# Designing a nanobody against an Anaerobacillus Fe-S oxidoreductase

The target was an Fe-S oxidoreductase from Anaerobacillus, possibly a single domain of it.

Target sequence: MALNLRMDHKTKTWIKKKGNYLTIKTVRVAGCCVGRPIDLLTKVGKPNELKMFHQISLDDITVYVQKGVNFKNDQITLNLFGIGLFKIITAEATSRF

Starting nanobody, numbered sequentially along the chain: QVQLQESGGGLVQPGGSLRLSCIASGRTLSDFNVGWFRQVPGKERTFVSGIDWLSGSTYYVNSVKGRFTISRDRAKNTVYLQMNSLKPEDTAVYYCAALERSTGEPYWGQGTQVTVSS

The predicted pose of the binder on its target:
């Protein structure tokens, strides 16, 4: 799998603080237009069913990405948003039709 | 898993008020920090206000402090956002989010539109 993960320093630091694991799941979005960004959910930690996920290592971080979705340019971008207890990692990607 | 349903959005004049509700089902909110986020088309979703369900501690972005009040009703498994002194800049889709305290996993509602316009 040649999936590329992009994240800035603050996002990487936050994941490391939480234990070096991140899981990315897809959420189906009822959209009007093909090629829209896919809604992706993230959680800190490993998924319950590892076989349903691709495993990608980046530095000391292991990221699990749910199988079954083809991403445009094979790329997912991760950003950290929010304040205090309400920090959320967002994952942005576009589906390949 | 937890399902969230927002309500209370609508059209209001500047200076007006709205009360948003977020009712949760499937799980009690005791394992979550619950918050409101908002999104203007073409922009990223941003934090508005949140409440630590267990402690009751509340959090606000500076632009809404003094105007918005977040609260909870534990018996109804519901979070409220009282929005007063509304400005056109508050126009957005408002989303309720329940963030698992152990994993940070967000569960989102469908959103409710708030429009502040004369």
């Amino acid at each position: 799998m040649a999936l590329n993960l992009r994240m800035d320093h603050k996002t990487k630091t936050w994941i490391k603080k939480k234990g070096n694991y991140l899981t990315i799941k897809t959420v189906r979005v009822a959209g009007c237009c093909v090629g829209r960004p896919i809604d992706l959910l993230t959680k800190v930690g490993k998924p319950n069913e590892l076989k349903m996920f691709h495993q990608i290592s980046l530095d000391d971080i292991t990221v699990y990405v749910q199988k079954g979705v083809n991403f445009k340019n094979d790329q997912i971008t991760l950003n950290l948003f929010g304040i205090g207890l309400f920090k959320i990692i967002t994952a942005e990607a576009t589906s390949r039709f | 898993q937890v399902q969230l349903q927002e309500s209370g959005g609508g059209l209001v004049q500047p200076g007006g008020s709205l009360r948003l509700s977020c009712i949760a089902s499937g799980r009690t909110l005791s394992d979550f920090n619950v918050g409101w986020f908002r999104q203007v088309p073409g922009k990223e979703r941003t934090f508005v206000s949140g409440i630590d369900w267990l402690s009751g501690s509340t959090y606000y972005v500076n632009s809404v402090k003094g105007r918005f009040t977040i609260s909870r009703d534990r018996a109804k498994n519901t979070v409220y956002l009282q929005m007063n002194s509304l400005k056109p800049e508050d126009t957005a889709v408002y989303y309720c989010a329940a963030l698992e305290r152990s994993t940070g996993e967000p569960y989102w509602g469908q959103g409710t539109q708030v429009t502040v316009s004369s």

All structures and effects on binding described here were computed, and none was measured experimentally.

## Round 1: p.Glu100Asp/p.Gly104Tyr

Variant p.Glu100Asp/p.Gly104Tyr had much higher predicted affinity than the starting design and became the template, the basis for subsequent mutations. Neither original CDR3 residue had made a persistent contact, nor did Asp100. Tyr104, however, lay against the target's Val44 and its helical residues Trp14 and Lys18, hydrogen-bonding to the lysine. That new surface probably explained much of the gain, although an unfavorable approach between binder Glu44 and target Glu92 also disappeared.

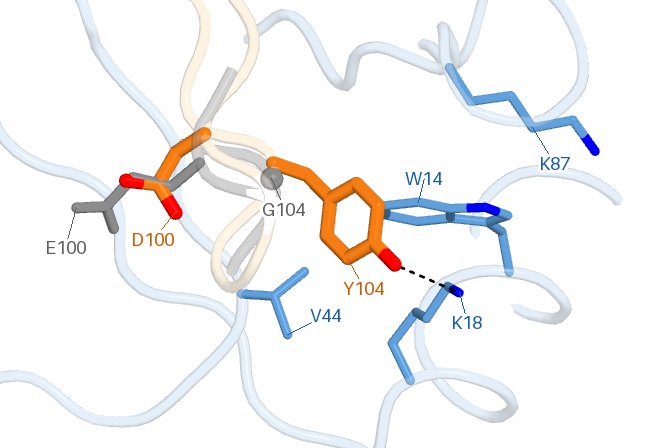
The p.Glu100Asp/p.Gly104Tyr sites with target Trp14, Lys18 and Val44, showing old side chains in gray, new ones in orange and target residues in blue. Only one of the repeated predictions is pictured each time, with dashes for its possible hydrogen bonds; only those that persist from model to model count as bonds in the text.

## Round 2: p.Gly35Val/p.Trp53Phe/p.Glu105Tyr

The combination p.Gly35Val/p.Trp53Phe/p.Glu105Tyr improved predicted binding, and all three mutations entered the template. In CDR1, Val35 rested against target Phe86, which glycine had only grazed. In CDR3, Tyr105 gave up the glutamate's salt bridge to target Lys25 and lay across the strand residues Lys25, Leu41 and Lys43, plausibly because lysine's aliphatic stem suits an aromatic ring. CDR2 position 53 had no lasting contact before or after.

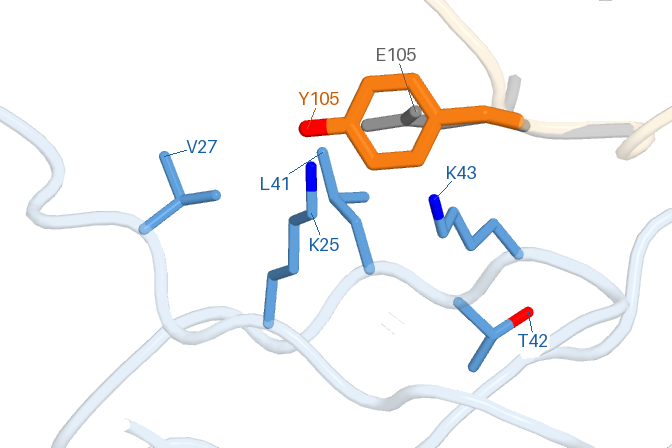
The p.Glu105Tyr site with target Lys25, Leu41 and Lys43.

## Round 3: p.Val35Ile/p.Ile51Phe/p.Asp52Leu

Introducing p.Val35Ile/p.Ile51Phe/p.Asp52Leu sharply lowered predicted affinity. Ile35 still met target Phe86, CDR2 position 51 still only brushed it, and Leu52 engaged Leu85 and Phe86 more fully than aspartate had. Binder Tyr104 regained target Val44, but Asn33 lost target Leu85 and Thr103 lost target Lys43. The extra bulk may have disturbed how the nanobody sat on this hydrophobic loop.

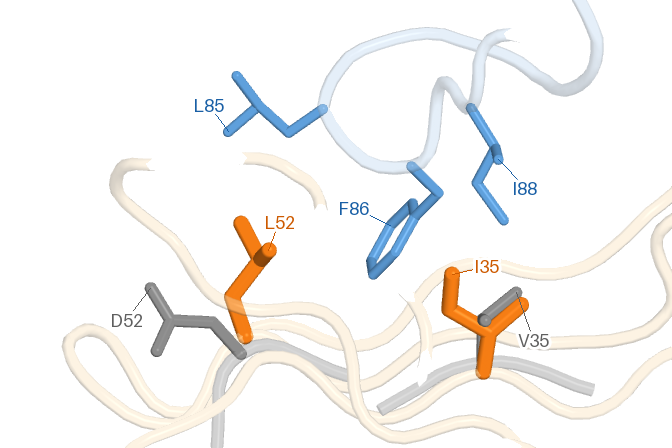
The p.Val35Ile and p.Asp52Leu sites with target Leu85, Phe86 and Ile88.

## Round 4: p.Val35Gly/p.Tyr104Asn/p.Tyr105Glu

With p.Val35Gly/p.Tyr104Asn/p.Tyr105Glu, binding was expected to weaken greatly. Gly35 hardly reached target Phe86, and Glu105 retained only Lys43, without recovering its salt bridge. Asn104 kept target Trp14 but exchanged the Lys18 contacts for a hydrogen bond to the Lys87 backbone, apparently too little to offset the packing lost at three sites.

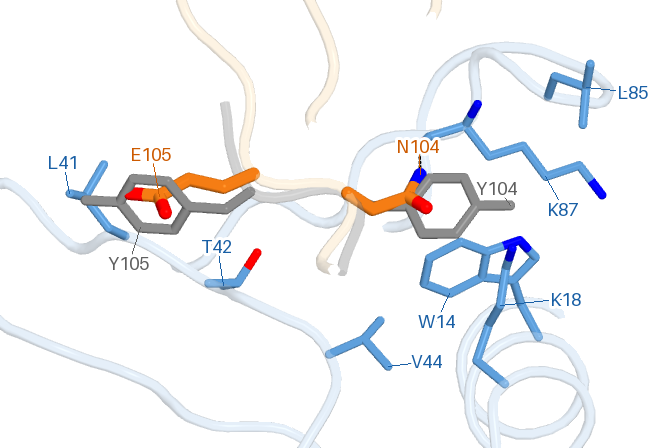
The p.Tyr104Asn and p.Tyr105Glu sites with target Trp14, Lys18, Leu41 and Lys87.

## Round 5: p.Gly50Asn/p.Thr103Val

For p.Gly50Asn/p.Thr103Val, the predicted binding outlook was strongly negative, and no reliable pose emerged. In the template, CDR2 Gly50 skirted target Phe86, while CDR3 Thr103 leaned on Lys43 and formed a main-chain hydrogen bond with Val44. Asparagine may have crowded the phenylalanine, or the threonine hydroxyl may have helped shape CDR3.

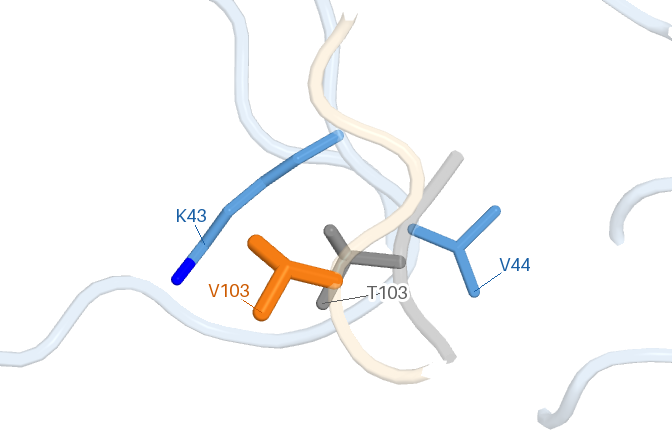
The p.Thr103Val site with target Lys43 and Val44, overlaid on the template's pose.

## Round 6: p.Asn33Tyr/p.Tyr59Arg/p.Thr103Gln

Modeling suggested that p.Asn33Tyr/p.Tyr59Arg/p.Thr103Gln severely hindered recognition, with no dependable placement on the target. CDR1 Asn33 and CDR2 Tyr59 had both contacted target Leu85 and Phe86. Enlarging one and charging the other plausibly suited that nonpolar pair poorly, though Thr103, the partner of target Val44, was also replaced.

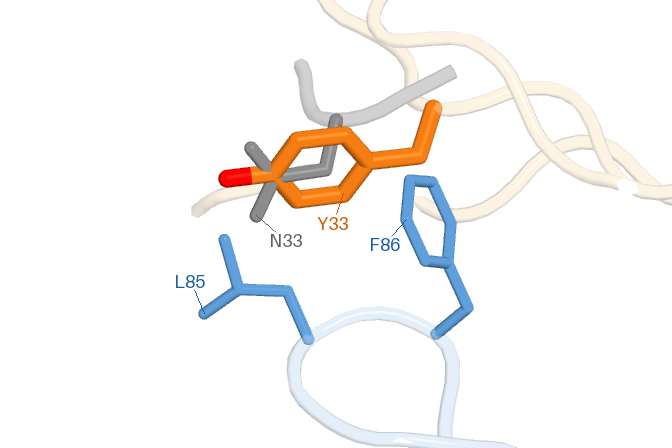
The p.Asn33Tyr site with target Leu85 and Phe86.

## Round 7: p.Asn33Phe/p.Asp52Leu

Variant p.Asn33Phe/p.Asp52Leu fell far below the template in predicted affinity, and its pose was uncertain. Asn33 had sat against target Leu85 and Phe86, with Asp52 at their fringe. Hydrophobic replacements looked chemically reasonable here, but there may have been no room for them.

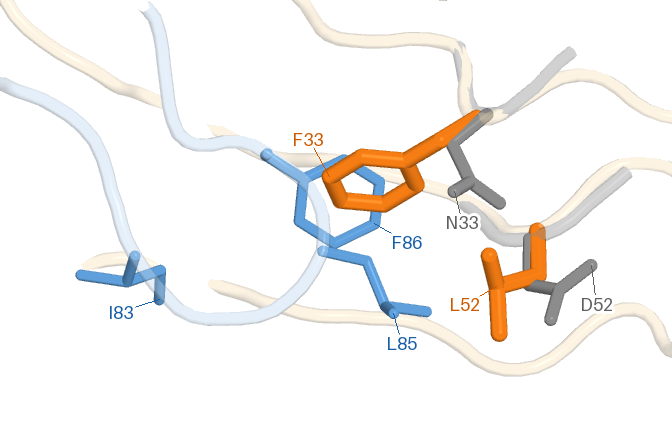
The p.Asn33Phe/p.Asp52Leu sites with target Leu85 and Phe86, overlaid on the template's pose.

## Round 8: p.Asn33Val/p.Tyr104Gln

The pair p.Asn33Val/p.Tyr104Gln badly impaired predicted binding and yielded no trustworthy complex. Glutamine removed the ring that had faced target Trp14 and Lys18. Valine is close to asparagine in size, so any cost beside target Leu85 and Phe86 may have reflected branching or lost polarity.

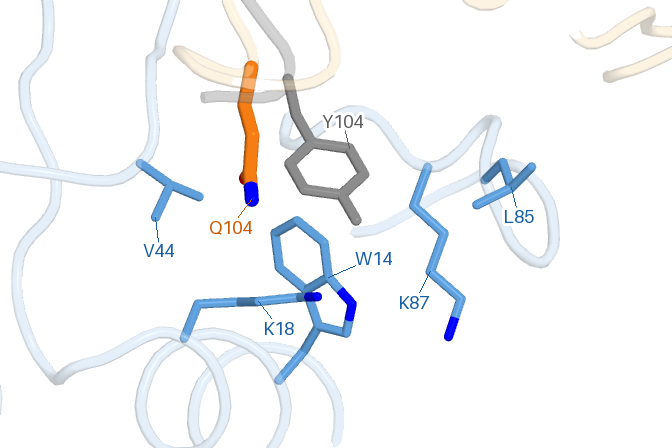
The p.Tyr104Gln site with target Trp14 and Lys18, overlaid on the template's pose.

## Round 9: p.Asp52Glu/p.Tyr104Lys

Introducing p.Asp52Glu/p.Tyr104Lys greatly reduced computed affinity. Lys104 contacted target Trp14 and Val44, but replaced the hydrogen bond to Lys18 with a probably repulsive pairing of positive charges. The longer Glu52 reached target Leu85, while binder Asn33 lost that residue and framework Phe37 lost target Ile88.

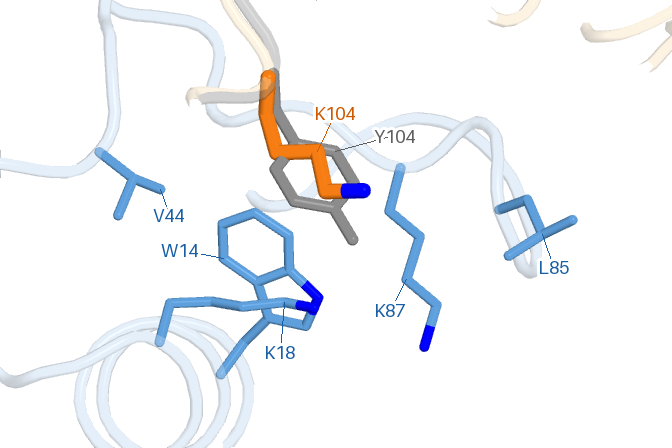
The p.Tyr104Lys site with target Trp14, Lys18 and Val44.

## Round 10: p.Gly50Asp/p.Tyr105Ser

With p.Gly50Asp/p.Tyr105Ser, binding was predicted to be much weaker, and the nanobody could not be placed with confidence. Aspartate put a charge where glycine had bordered target Phe86, and serine was presumably too short to cover Lys25, Leu41 and Lys43 as tyrosine had.

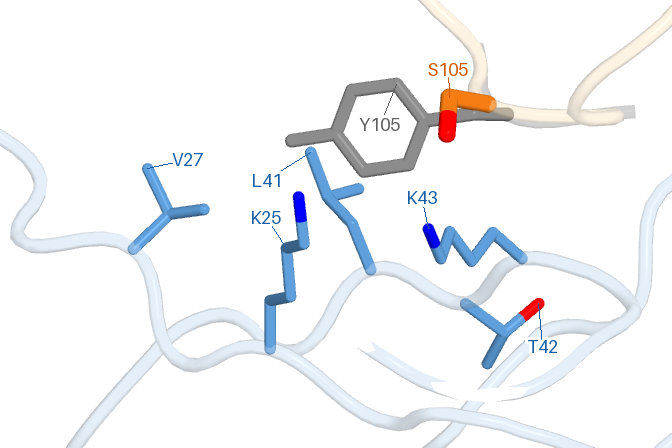
The p.Tyr105Ser site with target Lys25, Leu41 and Lys43, overlaid on the template's pose.

## Round 11: p.Tyr104Thr/p.Tyr105Glu

The computed outlook for p.Tyr104Thr/p.Tyr105Glu was very poor, without a settled pose. Both CDR3 rings were gone, one from the target's helix and one from its strands. Although glutamate complemented the nearby lysines in charge, this suggested that charge could not replace the two aromatic surfaces.

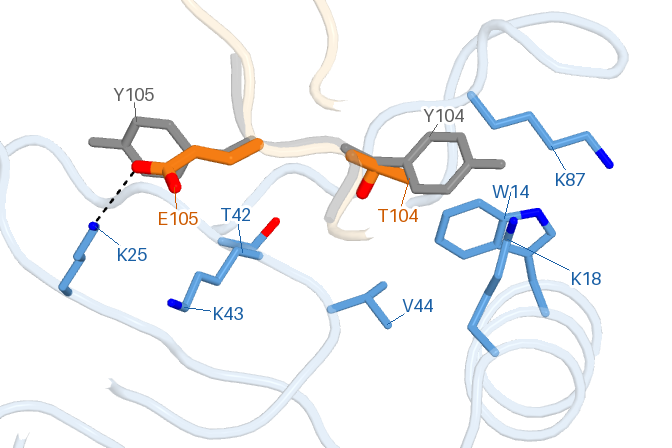
The p.Tyr104Thr/p.Tyr105Glu sites with target Trp14, Lys18, Lys25 and Lys43.

## Round 12: p.Thr103Gly/p.Tyr104Phe

The model indicated that p.Thr103Gly/p.Tyr104Phe strongly hindered recognition. The pose shifted, and Gly103 lost the main-chain bond to target Val44. Phe104, lacking the hydroxyl, left Trp14 and Lys18 for Thr23, Lys25 and Leu41 through Lys43. Binder Tyr105 traded target Leu41 and Lys43 for Ile88 and backbone hydrogen bonds with Thr42, while Asn33 lost target Leu85. A more flexible CDR3 or the missing hydroxyl could have allowed this slippage.

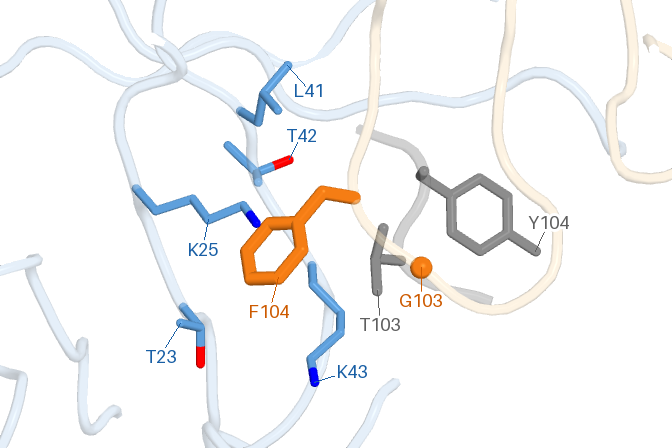
The p.Thr103Gly/p.Tyr104Phe sites with target Thr23, Lys25 and Leu41 through Lys43, the old binder overlaid on the new pose.

## Round 13: p.Leu99Ser/p.Tyr105Asn

Variant p.Leu99Ser/p.Tyr105Asn had far lower predicted affinity and no credible pose. CDR3 Leu99 had spanned target Phe86 and Ile88, and Tyr105 had covered Leu41 and the neighboring lysines. Small polar side chains probably left both patches poorly covered.

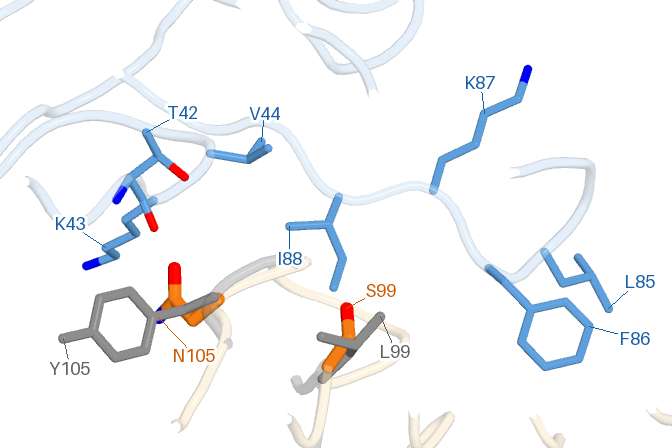
The p.Leu99Ser/p.Tyr105Asn sites with target Lys43, Phe86 and Ile88.

## Round 14: p.Asp31Thr/p.Phe32Leu

The pair p.Asp31Thr/p.Phe32Leu improved predicted binding and was carried into the template. Neither CDR1 position touched the target consistently, before or after, so contacts did not explain the gain. An effect on the loop's shape next to binder Asn33 was one possibility.

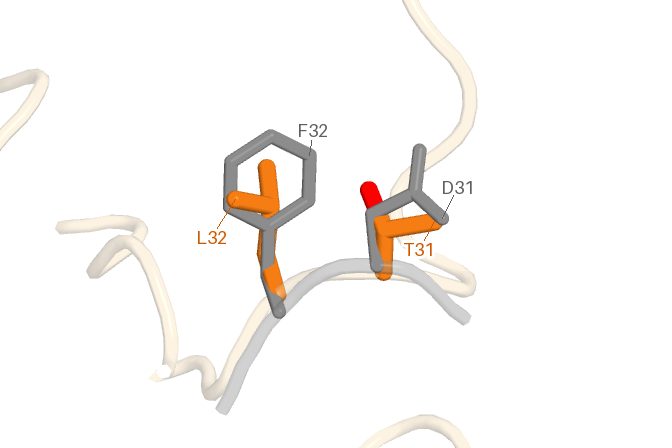
The p.Asp31Thr/p.Phe32Leu sites, with no target residue near enough to draw.

## Round 15: p.Val35Gly/p.Thr103Ser

Introducing p.Val35Gly/p.Thr103Ser caused a large drop in predicted affinity. Gly35 gave up most contact with target Phe86, and Ser103 lost the Val44 hydrogen bond as the pose moved. Binder Tyr104 left target Trp14 and Lys18 for Thr23, Lys25 and Leu41, and Phe37 lost target Gly82. This resembled round 12 despite the intact tyrosine, hinting that Thr103 held CDR3 in register.

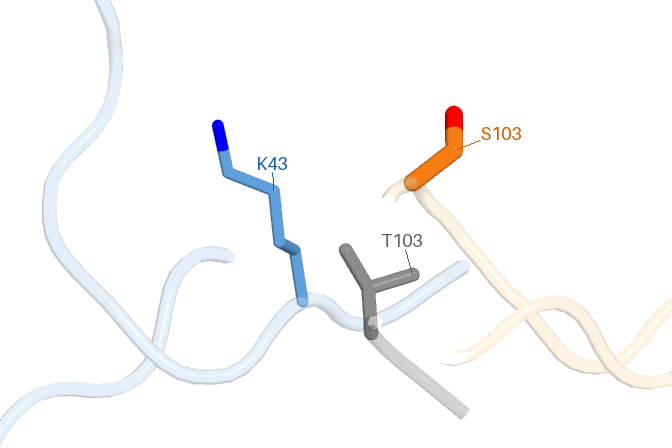
The p.Thr103Ser site with target Lys43, the old binder overlaid on the new pose.

## Round 16: p.Ile51Leu/p.Tyr104Arg

With p.Ile51Leu/p.Tyr104Arg, binding was expected to deteriorate substantially. Position 51 remained marginal to target Phe86. Arg104 kept Trp14 and hydrogen-bonded to the Leu85 backbone but abandoned Lys18, perhaps avoiding its charge. Binder Phe37 and Pro106 also lost target Gly82 and Ile88, respectively.

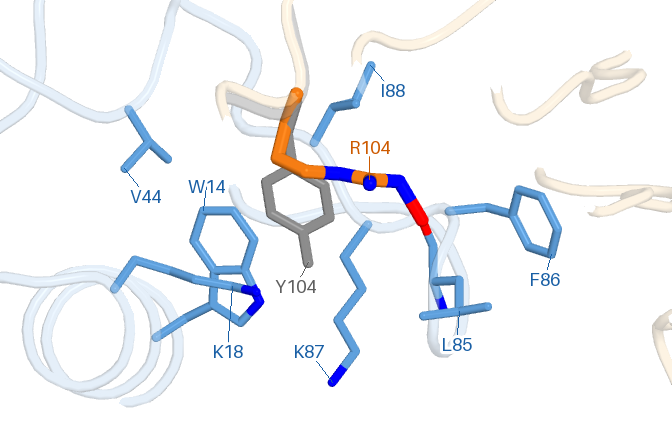
The p.Tyr104Arg site with target Trp14, Lys18 and Leu85.

## Round 17: p.Ile51Val/p.Tyr104Asp

For p.Ile51Val/p.Tyr104Asp, the predicted outlook was far worse than the template's, and the pose was unresolved. Ile51 had only skimmed target Phe86, so the lost ring was the likelier cause. Aspartate might have attracted target Lys18 but offered little surface to Trp14.

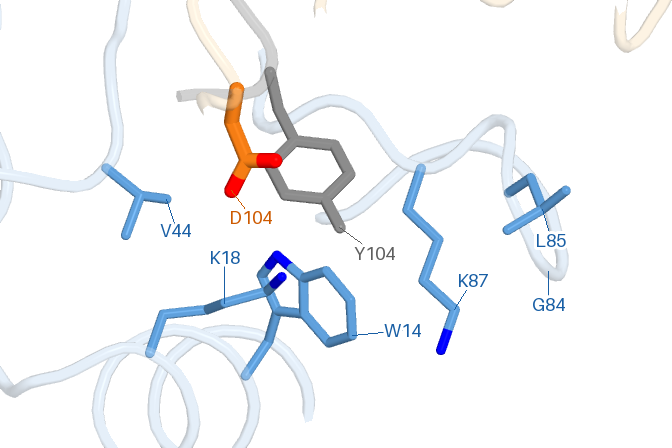
The p.Tyr104Asp site with target Trp14 and Lys18, among its neighbors.

## The resulting design

The best design was the round 14 template, which combined p.Asp31Thr/p.Phe32Leu/p.Gly35Val/p.Trp53Phe/p.Glu100Asp/p.Gly104Tyr/p.Glu105Tyr. Its interface was modeled with confidence, and its predicted binding was far better than the starting design's.

Final sequence: QVQLQESGGGLVQPGGSLRLSCIASGRTLSTLNVVWFRQVPGKERTFVSGIDFLSGSTYYVNSVKGRFTISRDRAKNTVYLQMNSLKPEDTAVYYCAALDRSTYYPYWGQGTQVTVSS

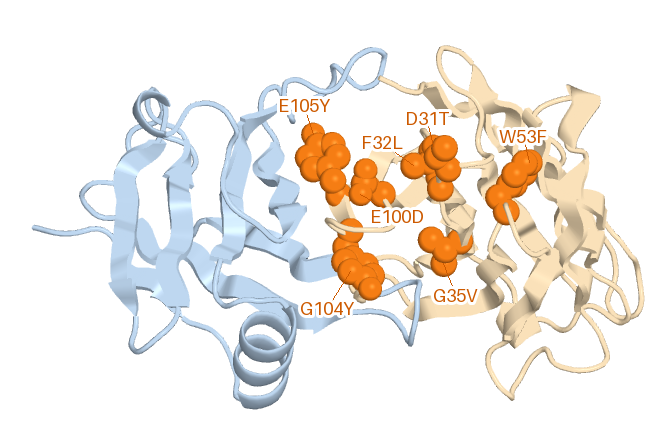
The final complex, with the target in pale blue, the binder in pale orange and side chains differing from the start as orange spheres.

## What the predictions favored for this target

Mutations always came in groups, so individual preferences remained inferences. The predictions favored a close, largely nonpolar fit around target Ile83, Leu85, Phe86 and Ile88. On the binder, this meant compact Asn33 and Val35, aliphatic Leu99 and Pro106, and aromatic Phe37, Phe47, Tyr59 and Trp108, with glycine left at 50.

In CDR3, they favored Thr103 for main-chain pairing with target Val44, Tyr104 for a ring against Trp14 and a hydrogen bond to Lys18, and Tyr105 for covering Leu41 and Lys43. The CDR1 pair Thr31 and Leu32 was also preferred, without direct contact.

The models argued against adding bulk or charge beside target Leu85 and Phe86, replacing binder Thr103, or exchanging either CDR3 tyrosine for a small polar or charged residue, even an acidic one facing the target's lysines.